# Designing a nanobody against a bacterial anti-sigma factor antagonist

The starting design is a nanobody (VHH) modelled against a largely helical face of a bacterial anti-sigma factor antagonist, using both its CDR loops and its framework. All structures and binding effects here come from computation, and none has been measured. Residues are numbered sequentially along each chain, not by an antibody scheme.

Target: MEVTTENENGTLIARAGGRIDGTNAAEFENAMQTAIGGTEGAVVLDCEELSYISSAGLRAILRIAKDLNRRAVKFVLCSLSDPIREVFQISGFDKIINIHANRSGAVSAVAS

Starting nanobody: EVQLVESGGGLVQAGGSLRLSCVASGITISNNLMAWYRQPPGNERDWVATITDGFTFYADSVKGRFTVSRDNAKNTLYLQMNSLEPEDTATYYCWDMKHNIWGQGTLVTVSS

This is the structural model for those sequences.
Amino acid sequence: MEVTTENENGTLIARAGGRIDGTNAAEFENAMQTAIGGTEGAVVLDCEELSYISSAGLRAILRIAKDLNRRAVKFVLCSLSDPIREVFQISGFDKIINIHANRSGAVSAVAS
Amino acid sequence: EVQLVESGGGLVQAGGSLRLSCVASGITISNNLMAWYRQPPGNERDWVATITDGFTFYADSVKGRFTVSRDNAKNTLYLQMNSLEPEDTATYYCWDMKHNIWGQGTLVTVSS
């Protein structure tokens, strides 16, 4: 599991790749929090390279979303593969976090 | 043997309350991401509520009326349903993400 970051016009783009499960969800959350730091711009989590996510991974994302919401920082996801989208749908997760089909749509949605 | 068994369904008048139970056996459900779904007669299953460690969230149609909870000592998931309406009539299922298993369901009928 790897997290890489870039900045696009004040928006932080974090890309998560591989598997997020009980063995590495804490590592994923820590990498995200380090990348986010004290950012005041929006955050996009790009899931194009994400192949698997467990309940521990979903909980890590929820914790990140809660922290960013507390700081009034927009947080959205994008580029879920069909298998990952099904996990988000069956868990009800897609009803509480904004998810976009691709990165350009996500960046546009959070741009002020 | 691994299974989820729902109970607590029945006939109730509109405005009434019921508490559903989902007892797990053969697995431990503490900290698992679990959900309640319902299937109205002749329709597809609809997401109702999800619980994880530290988070609960609900479909808009039940928010404020339904509460999901878990008793780890009894290995049991609950759904408290208040202010029931005829449109809440459905077979209610619990689901466990980790093992991808469903219960057999318990029927709730809300009469007008």

On one side of the site, the nanobody's D53 and F55 in CDR2 lie along the target helix bearing R59, L62, R63 and K66. M97 in CDR3 meets target S54, S55 and L58, while L33 in CDR1 reaches between L58 and S91.

On the other side, the nanobody's W95 and W102 flank target I90, and its Y37 and T50 hydrogen-bond to the backbone of I90 and S91, respectively. Its W47 rests against target G92 and K95, and its F57 covers G92, F93 and I96.

Each trial modifies the current lead, meaning the best design so far, and is compared with it.

## CDR1 and CDR2 across the two sides of the site

Trial 1 combines L33I in CDR1 with F57Y in CDR2, and predicted binding is reduced. Isoleucine keeps target L58 and adds S55, R59 and F93, but gives up S91. Tyrosine leaves target G92 and F93, lying against L62 and I96 instead, while the nanobody's F55 loses L62. These modest chemical changes seem to disturb the hydrophobic fit, though neither can be blamed alone. The starting design remains the lead.

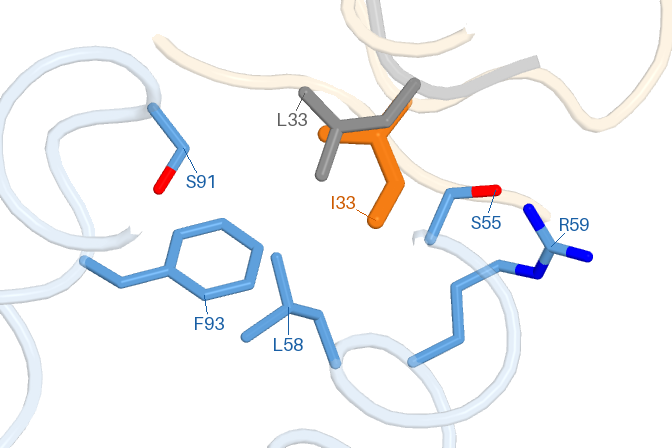
L33I beside target S55, L58, R59, S91 and F93, with the old side chain in gray, the new one in orange and target residues in blue. In every panel, a dashed line is a polar contact in that particular model; the text counts only contacts that most of the models share.

Trial 2 pairs T50I with F55L, both in CDR2, and is predicted to weaken binding greatly. The variant cannot be placed reliably, so there are no new contacts to read. Isoleucine lacks the hydroxyl that lets T50 bond to the target's S91 backbone, and leucine offers less surface than F55 spread over L62, R63 and K66. Either loss could matter, and both substitutions are dropped.

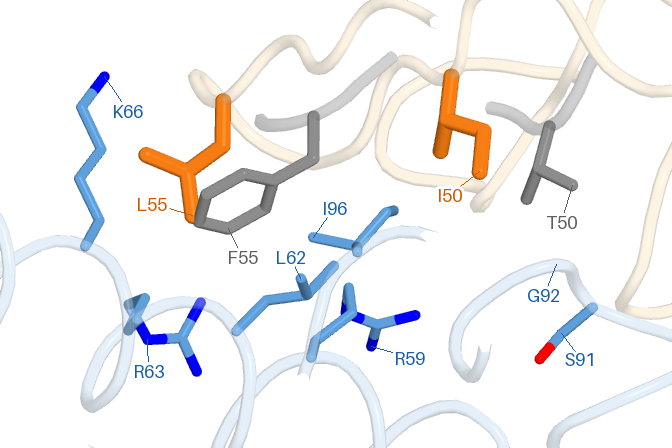
T50I and F55L, with target R59, L62, R63, K66, S91, G92 and I96.

In trial 3, T52V in CDR2 leaves predicted binding essentially unchanged. Threonine only grazes target R59 and L62, and the similarly shaped valine does likewise, also brushing S55. The neighboring D53 gains a salt bridge to target R59 without a clear benefit, so the lead stays.

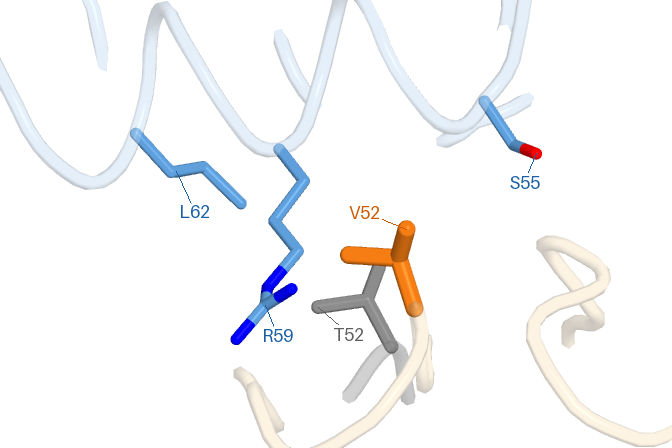
T52V near target S55, R59 and L62.

Trial 4 makes N31V and L33I in CDR1, and scores below the current lead. Position 31 goes from skimming target R59 to bonding with it through the nanobody backbone. Isoleucine at 33 touches target S55 and L58 but again loses S91. Both designs containing L33I share that loss, which suggests leucine's shape fits better, although each has a second substitution. Neither change is kept.

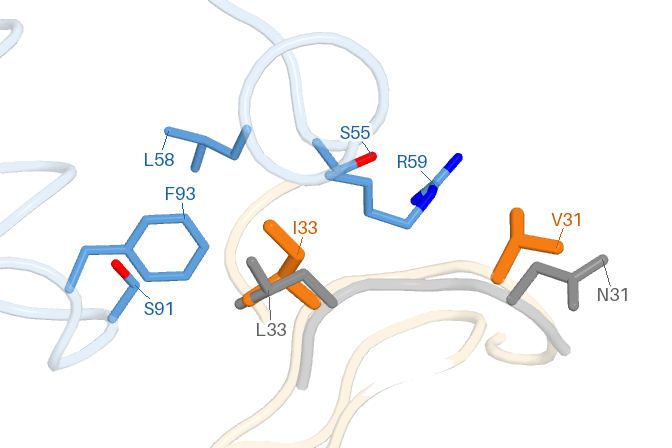
N31V and L33I, with target S55, L58, R59, S91 and F93.

## The rim around target S55, R59 and R63, and the core near I90

Trial 5 introduces N32H in CDR1 and K98E in CDR3, which together are predicted to strengthen binding. Position 32 has no persistent target contact before or after. K98 had none either, but glutamate hydrogen-bonds to target S55, and the nanobody's Y37 gains a bond to the Q89 backbone.

S55 sits at the start of a helix, where exposed backbone NH groups often welcome an acidic side chain. That makes E98 a plausible contributor, but the trial cannot separate it from H32. Both enter the lead.

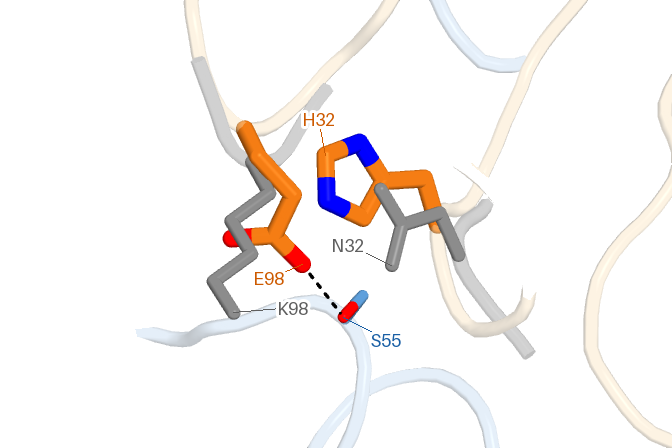
N32H and K98E, with target S55.

With G54E in CDR2, trial 6 scores about level with the current lead. Glycine made no lasting contact, whereas glutamate lies against target R59 and forms a salt bridge with R63. Other polar links appear, including one from the nanobody's D53 to R59, while its N31 loses a backbone bond to that arginine. The contacts do not explain the flat result, and the substitution is not adopted here.

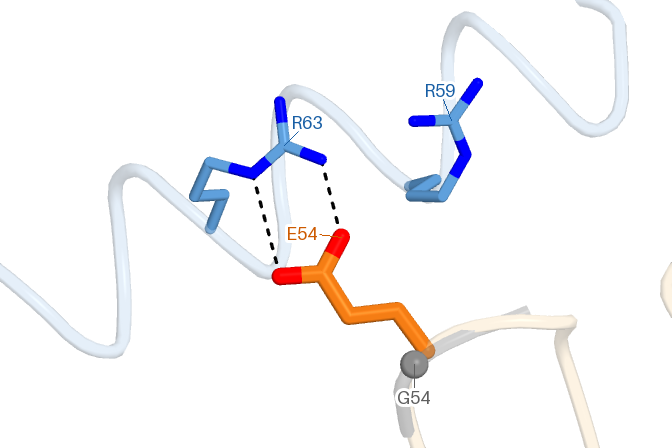
G54E beside target R59 and R63.

Trial 7 tests A35R at the end of CDR1, and predicted binding is sharply reduced. Alanine only just reaches target I90, and the arginine variant has no dependable pose. A long, charged side chain probably cannot fit where the nanobody closes around I90. Alanine stays.

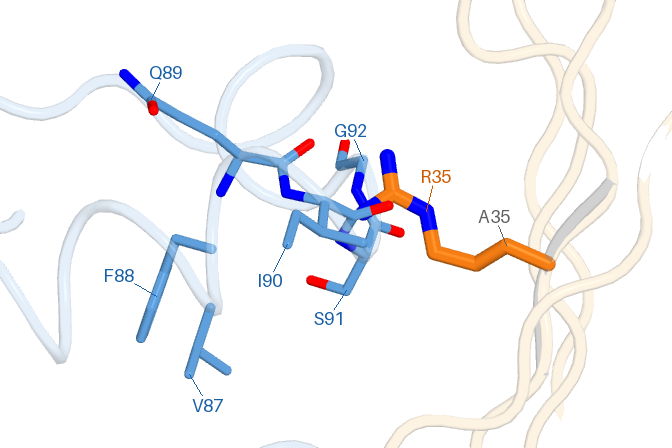
A35R overlaid on the earlier design's pose, with target V87, F88, Q89, I90, S91 and G92.

Trial 8 returns to T52V, now alongside H32 and E98, and scores above the current lead. In this background threonine was touching and hydrogen-bonding to target R59, while valine settles against S55. The nanobody's D53 gains a salt bridge to R59, its L33 backbone bonds to S55, and its T50 fits against S91. Its N31 and Y37 lose their bonds to R59 and Q89.

Removing the hydroxyl may free R59 and let the loop seat differently. V52 is carried forward, having shown no benefit in the starting background.

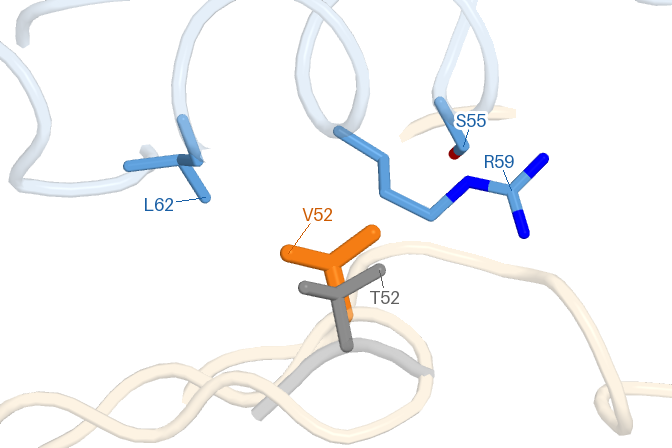
T52V among target S55, R59 and L62.

Trial 9 repeats G54E on the lead containing V52, and predicted binding is improved. Where glycine offered no stable contact, glutamate again pairs with target R63, this time with no other contact changes. An acid suits this arginine-rich edge. Since the same bridge brought no gain in trial 6, its value probably depends on how the surrounding loop sits. E54 joins the lead.

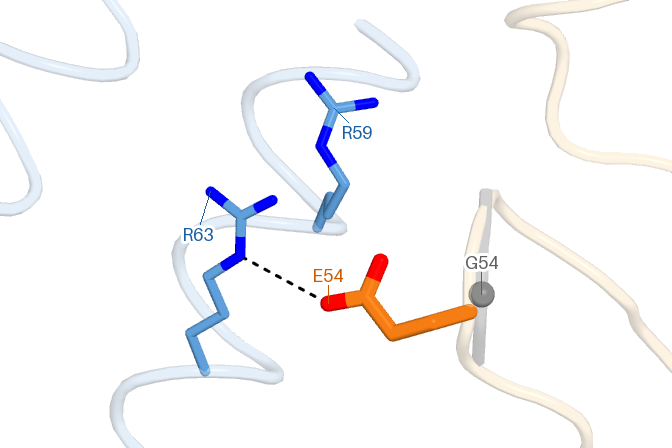
G54E, with target R59 and R63.

## CDR2 along the target's R59 helix and S91 backbone

Trial 10 combines E54R and F55V, and scores far below the current lead. Arginine loses the salt bridge to target R63 and finds no lasting partner. F55 had spanned target R59, L62, R63 and K66, but valine reaches only L62. Charge repulsion and lost coverage are both reasonable explanations, and extra contacts from the nanobody's V52 do not compensate. The pair is rejected.

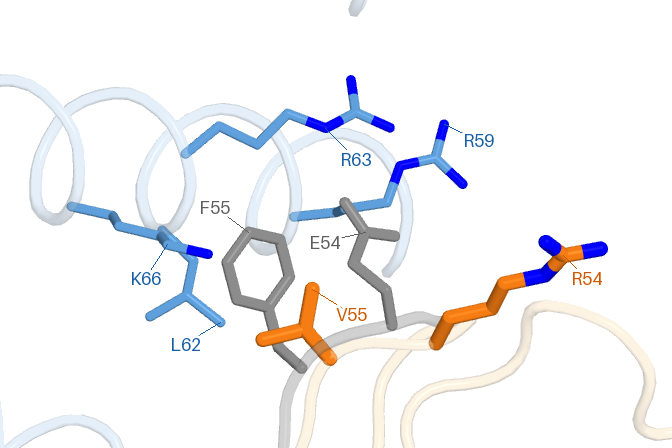
E54R and F55V, with target R59, L62, R63 and K66.

In trial 11, D53F is predicted to strengthen binding. Aspartate touched target R59 and formed a salt bridge with it, whereas phenylalanine lies across S55, A56 and R59. The nanobody's W47 also gains contact with target S91 and a hydrogen bond to its backbone, while L33 loses L58.

An exposed salt bridge can be worth little once the cost of shedding water is paid, so an uncharged residue may sit more comfortably here. F53 is carried forward.

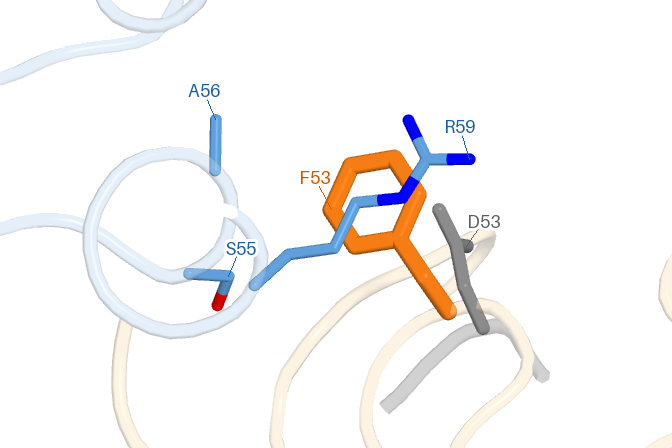
D53F beside target S55, A56 and R59.

Trial 12 makes T50S, with predicted binding about unchanged. Serine preserves threonine's hydrogen bond to the target's S91 backbone, suggesting that the hydroxyl is the useful part and the methyl group is dispensable. The lead keeps T50.

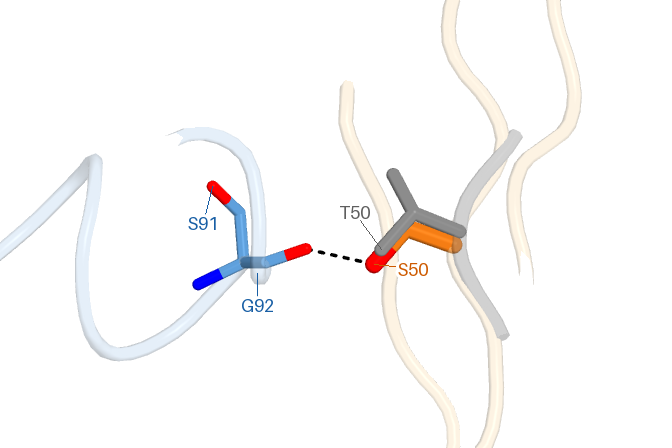
T50S near target S91 and G92.

F53Q, in trial 13, scores roughly the same as the current lead. Glutamine retains target R59 but not S55 or A56. The nanobody's W47 loses its bond to S91, and its L33 regains L58. The ring's wider coverage therefore seems unnecessary, and the gain in trial 11 may owe more to replacing aspartate. F53 stays.

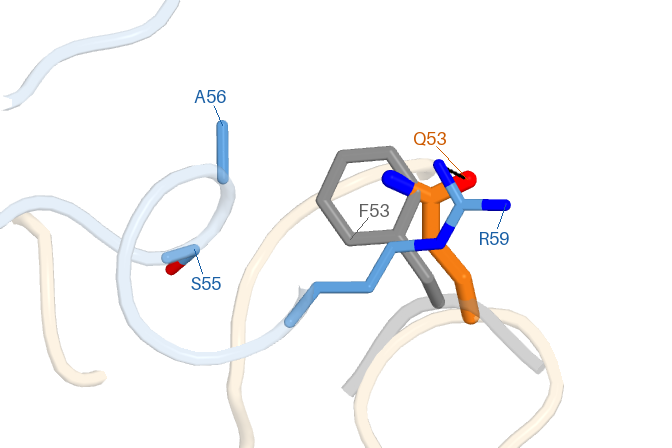
F53Q, with target S55, A56 and R59.

## Side chains facing target L58, F93 and S55

Trial 14 introduces L33F and is predicted to weaken binding substantially. Phenylalanine keeps leucine's backbone bond to target S55 and its contact with S91, and adds L58 and F93. However, the nanobody's F57 shifts from G92 and F93 toward L62, and its M97 loses S55. The larger ring appears to gain contacts by displacing its neighbors, so leucine is retained.

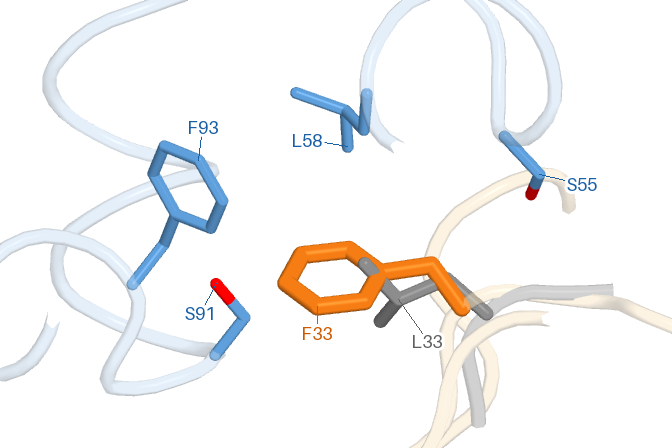
L33F among target S55, L58, S91 and F93.

In trial 15, F57Q reduces predicted binding. Phenylalanine covered target G92, F93 and I96, while glutamine holds only I96, though the nanobody's L33 now reaches F93. A flexible polar side chain is probably a poor cover for this hydrophobic patch. As with tyrosine in trial 1, lost contact with G92 and F93 accompanies a poorer prediction. F57 remains.

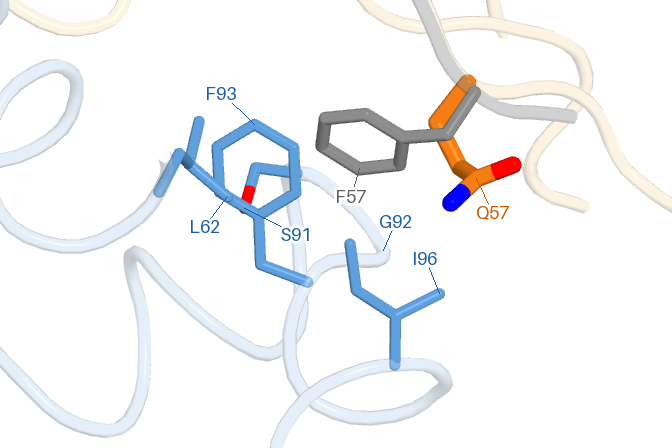
F57Q, with target L62, S91, G92, F93 and I96.

Trial 16, V52S, scores below the current lead. Valine rested against target S55, whereas serine merely brushes S55, R59 and L62. The nanobody's W47 loses its hold on S91, and its F55 loses R59. Together with the threonine comparisons, this suggests that a compact nonpolar side chain helps seat CDR2 in this background. Valine is kept.

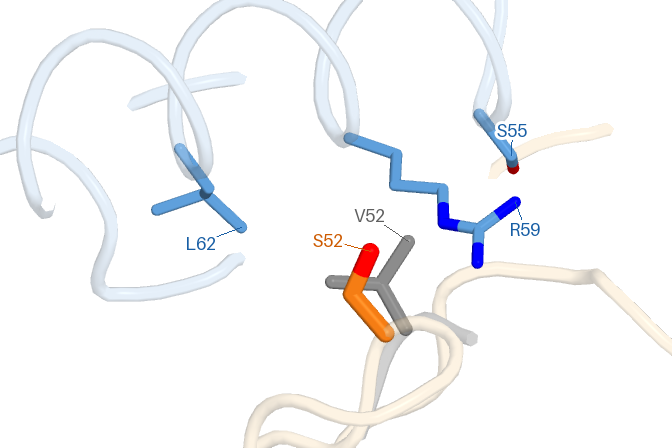
V52S near target S55, R59 and L62.

Trial 17 tests L33R, and predicted binding is greatly reduced. Leucine sat against target S91 with its backbone bonded to S55, but no trustworthy pose emerges for arginine. Extra length and a positive charge are likely hard to accommodate beside target L58, and the lead is unchanged.

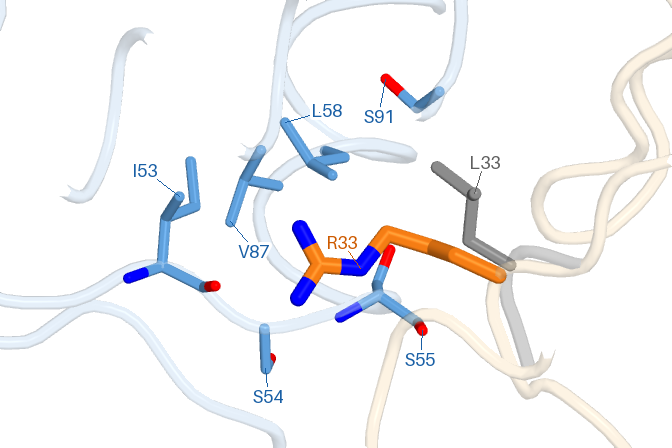
L33R overlaid on the earlier design's pose, with target I53, S54, S55, L58, V87 and S91.

## CDR2 and CDR3 at the start of the R59 helix

Trial 18 pairs F53I in CDR2 with M97R in CDR3, and predicted binding is about the same. The new isoleucine keeps target R59 but leaves S55 and A56. Arginine retains methionine's contacts with target L58 and V87, loses S54 and S55, and hydrogen-bonds to the backbone of the target's own I53. The nanobody's L33 gains contacts as W47 and V52 lose some.

Arginine's hydrocarbon stem may stand in for methionine, although opposing effects of the substitutions cannot be excluded. Neither is adopted.

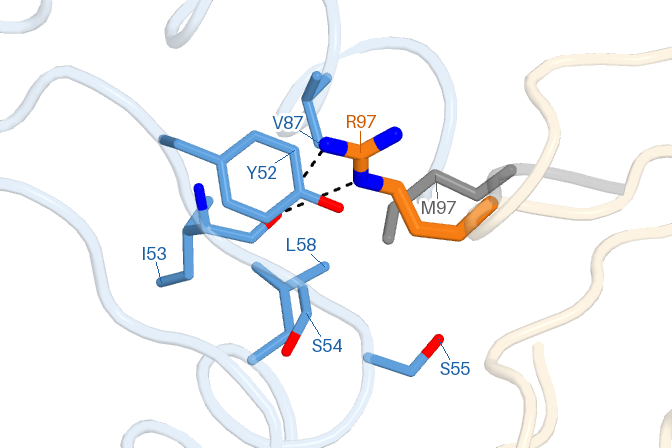
M97R, with target Y52, I53, S54, S55, L58 and V87.

Trial 19 makes F53Y and scores on a par with the current lead. Tyrosine covers target S55, A56 and R59 just as phenylalanine does, and its hydroxyl adds no evident interaction. F53 is retained.

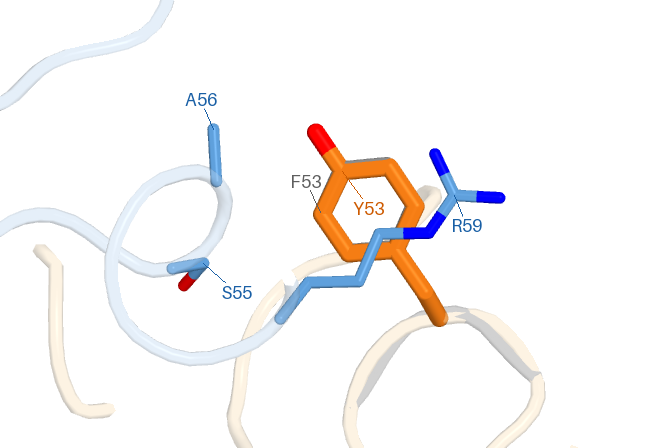
F53Y beside target S55, A56 and R59.

## The resulting interface

The best design overall comes from trial 11 and carries N32H, T52V, D53F, G54E and K98E. Its predicted binding is far better than the starting design's, and its interface is modelled with confidence.

Final nanobody: EVQLVESGGGLVQAGGSLRLSCVASGITISNHLMAWYRQPPGNERDWVATIVFEFTFYADSVKGRFTVSRDNAKNTLYLQMNSLEPEDTATYYCWDMEHNIWGQGTLVTVSS

In this model, the nanobody's E54 pairs with target R59 rather than R63, so its partner may vary. Its E98 bonds to both the side chain and backbone of target S55.

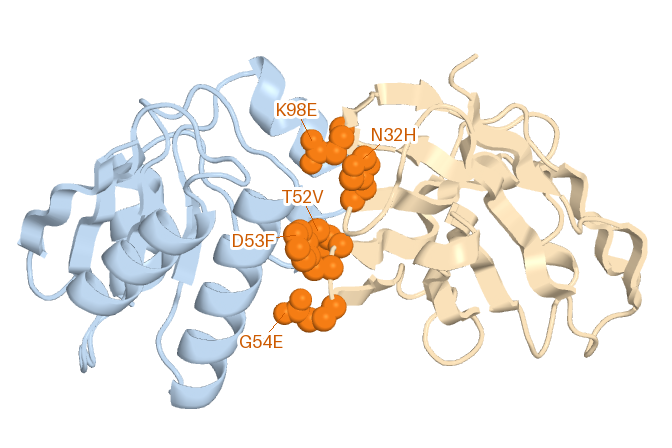
The whole final complex, with the target in pale blue, the nanobody in pale orange and side chains that differ from the start as orange spheres.

## What this target wants from a binder

The predictions favor a closely fitted hydrophobic center, with leucine at nanobody position 33 and phenylalanine at 57 over target G92, F93 and I96. Phenylalanine at 55 along the R59 helix also looks worth keeping, though it was only replaced in paired substitutions. A small hydroxyl-bearing residue at 50 serves the target's S91 backbone. The nanobody's Y37, W47, W95 and W102 surround the target's I90 to G92 stretch, but were never varied.

At the rim, the predictions favor valine at 52 and glutamate at 54 facing the target's arginines, both of which helped only after other changes. Glutamate at 98 suits target S55, with its benefit seen only alongside H32. Position 53 accepts several uncharged residues, and position 97 covers target L58 and V87 with methionine or, possibly, arginine.

They argue against extra bulk or positive charge at 33, arginine at 35, serine at 52 and glutamine at 57, and against combining a positive charge at 54 with a small residue at 55.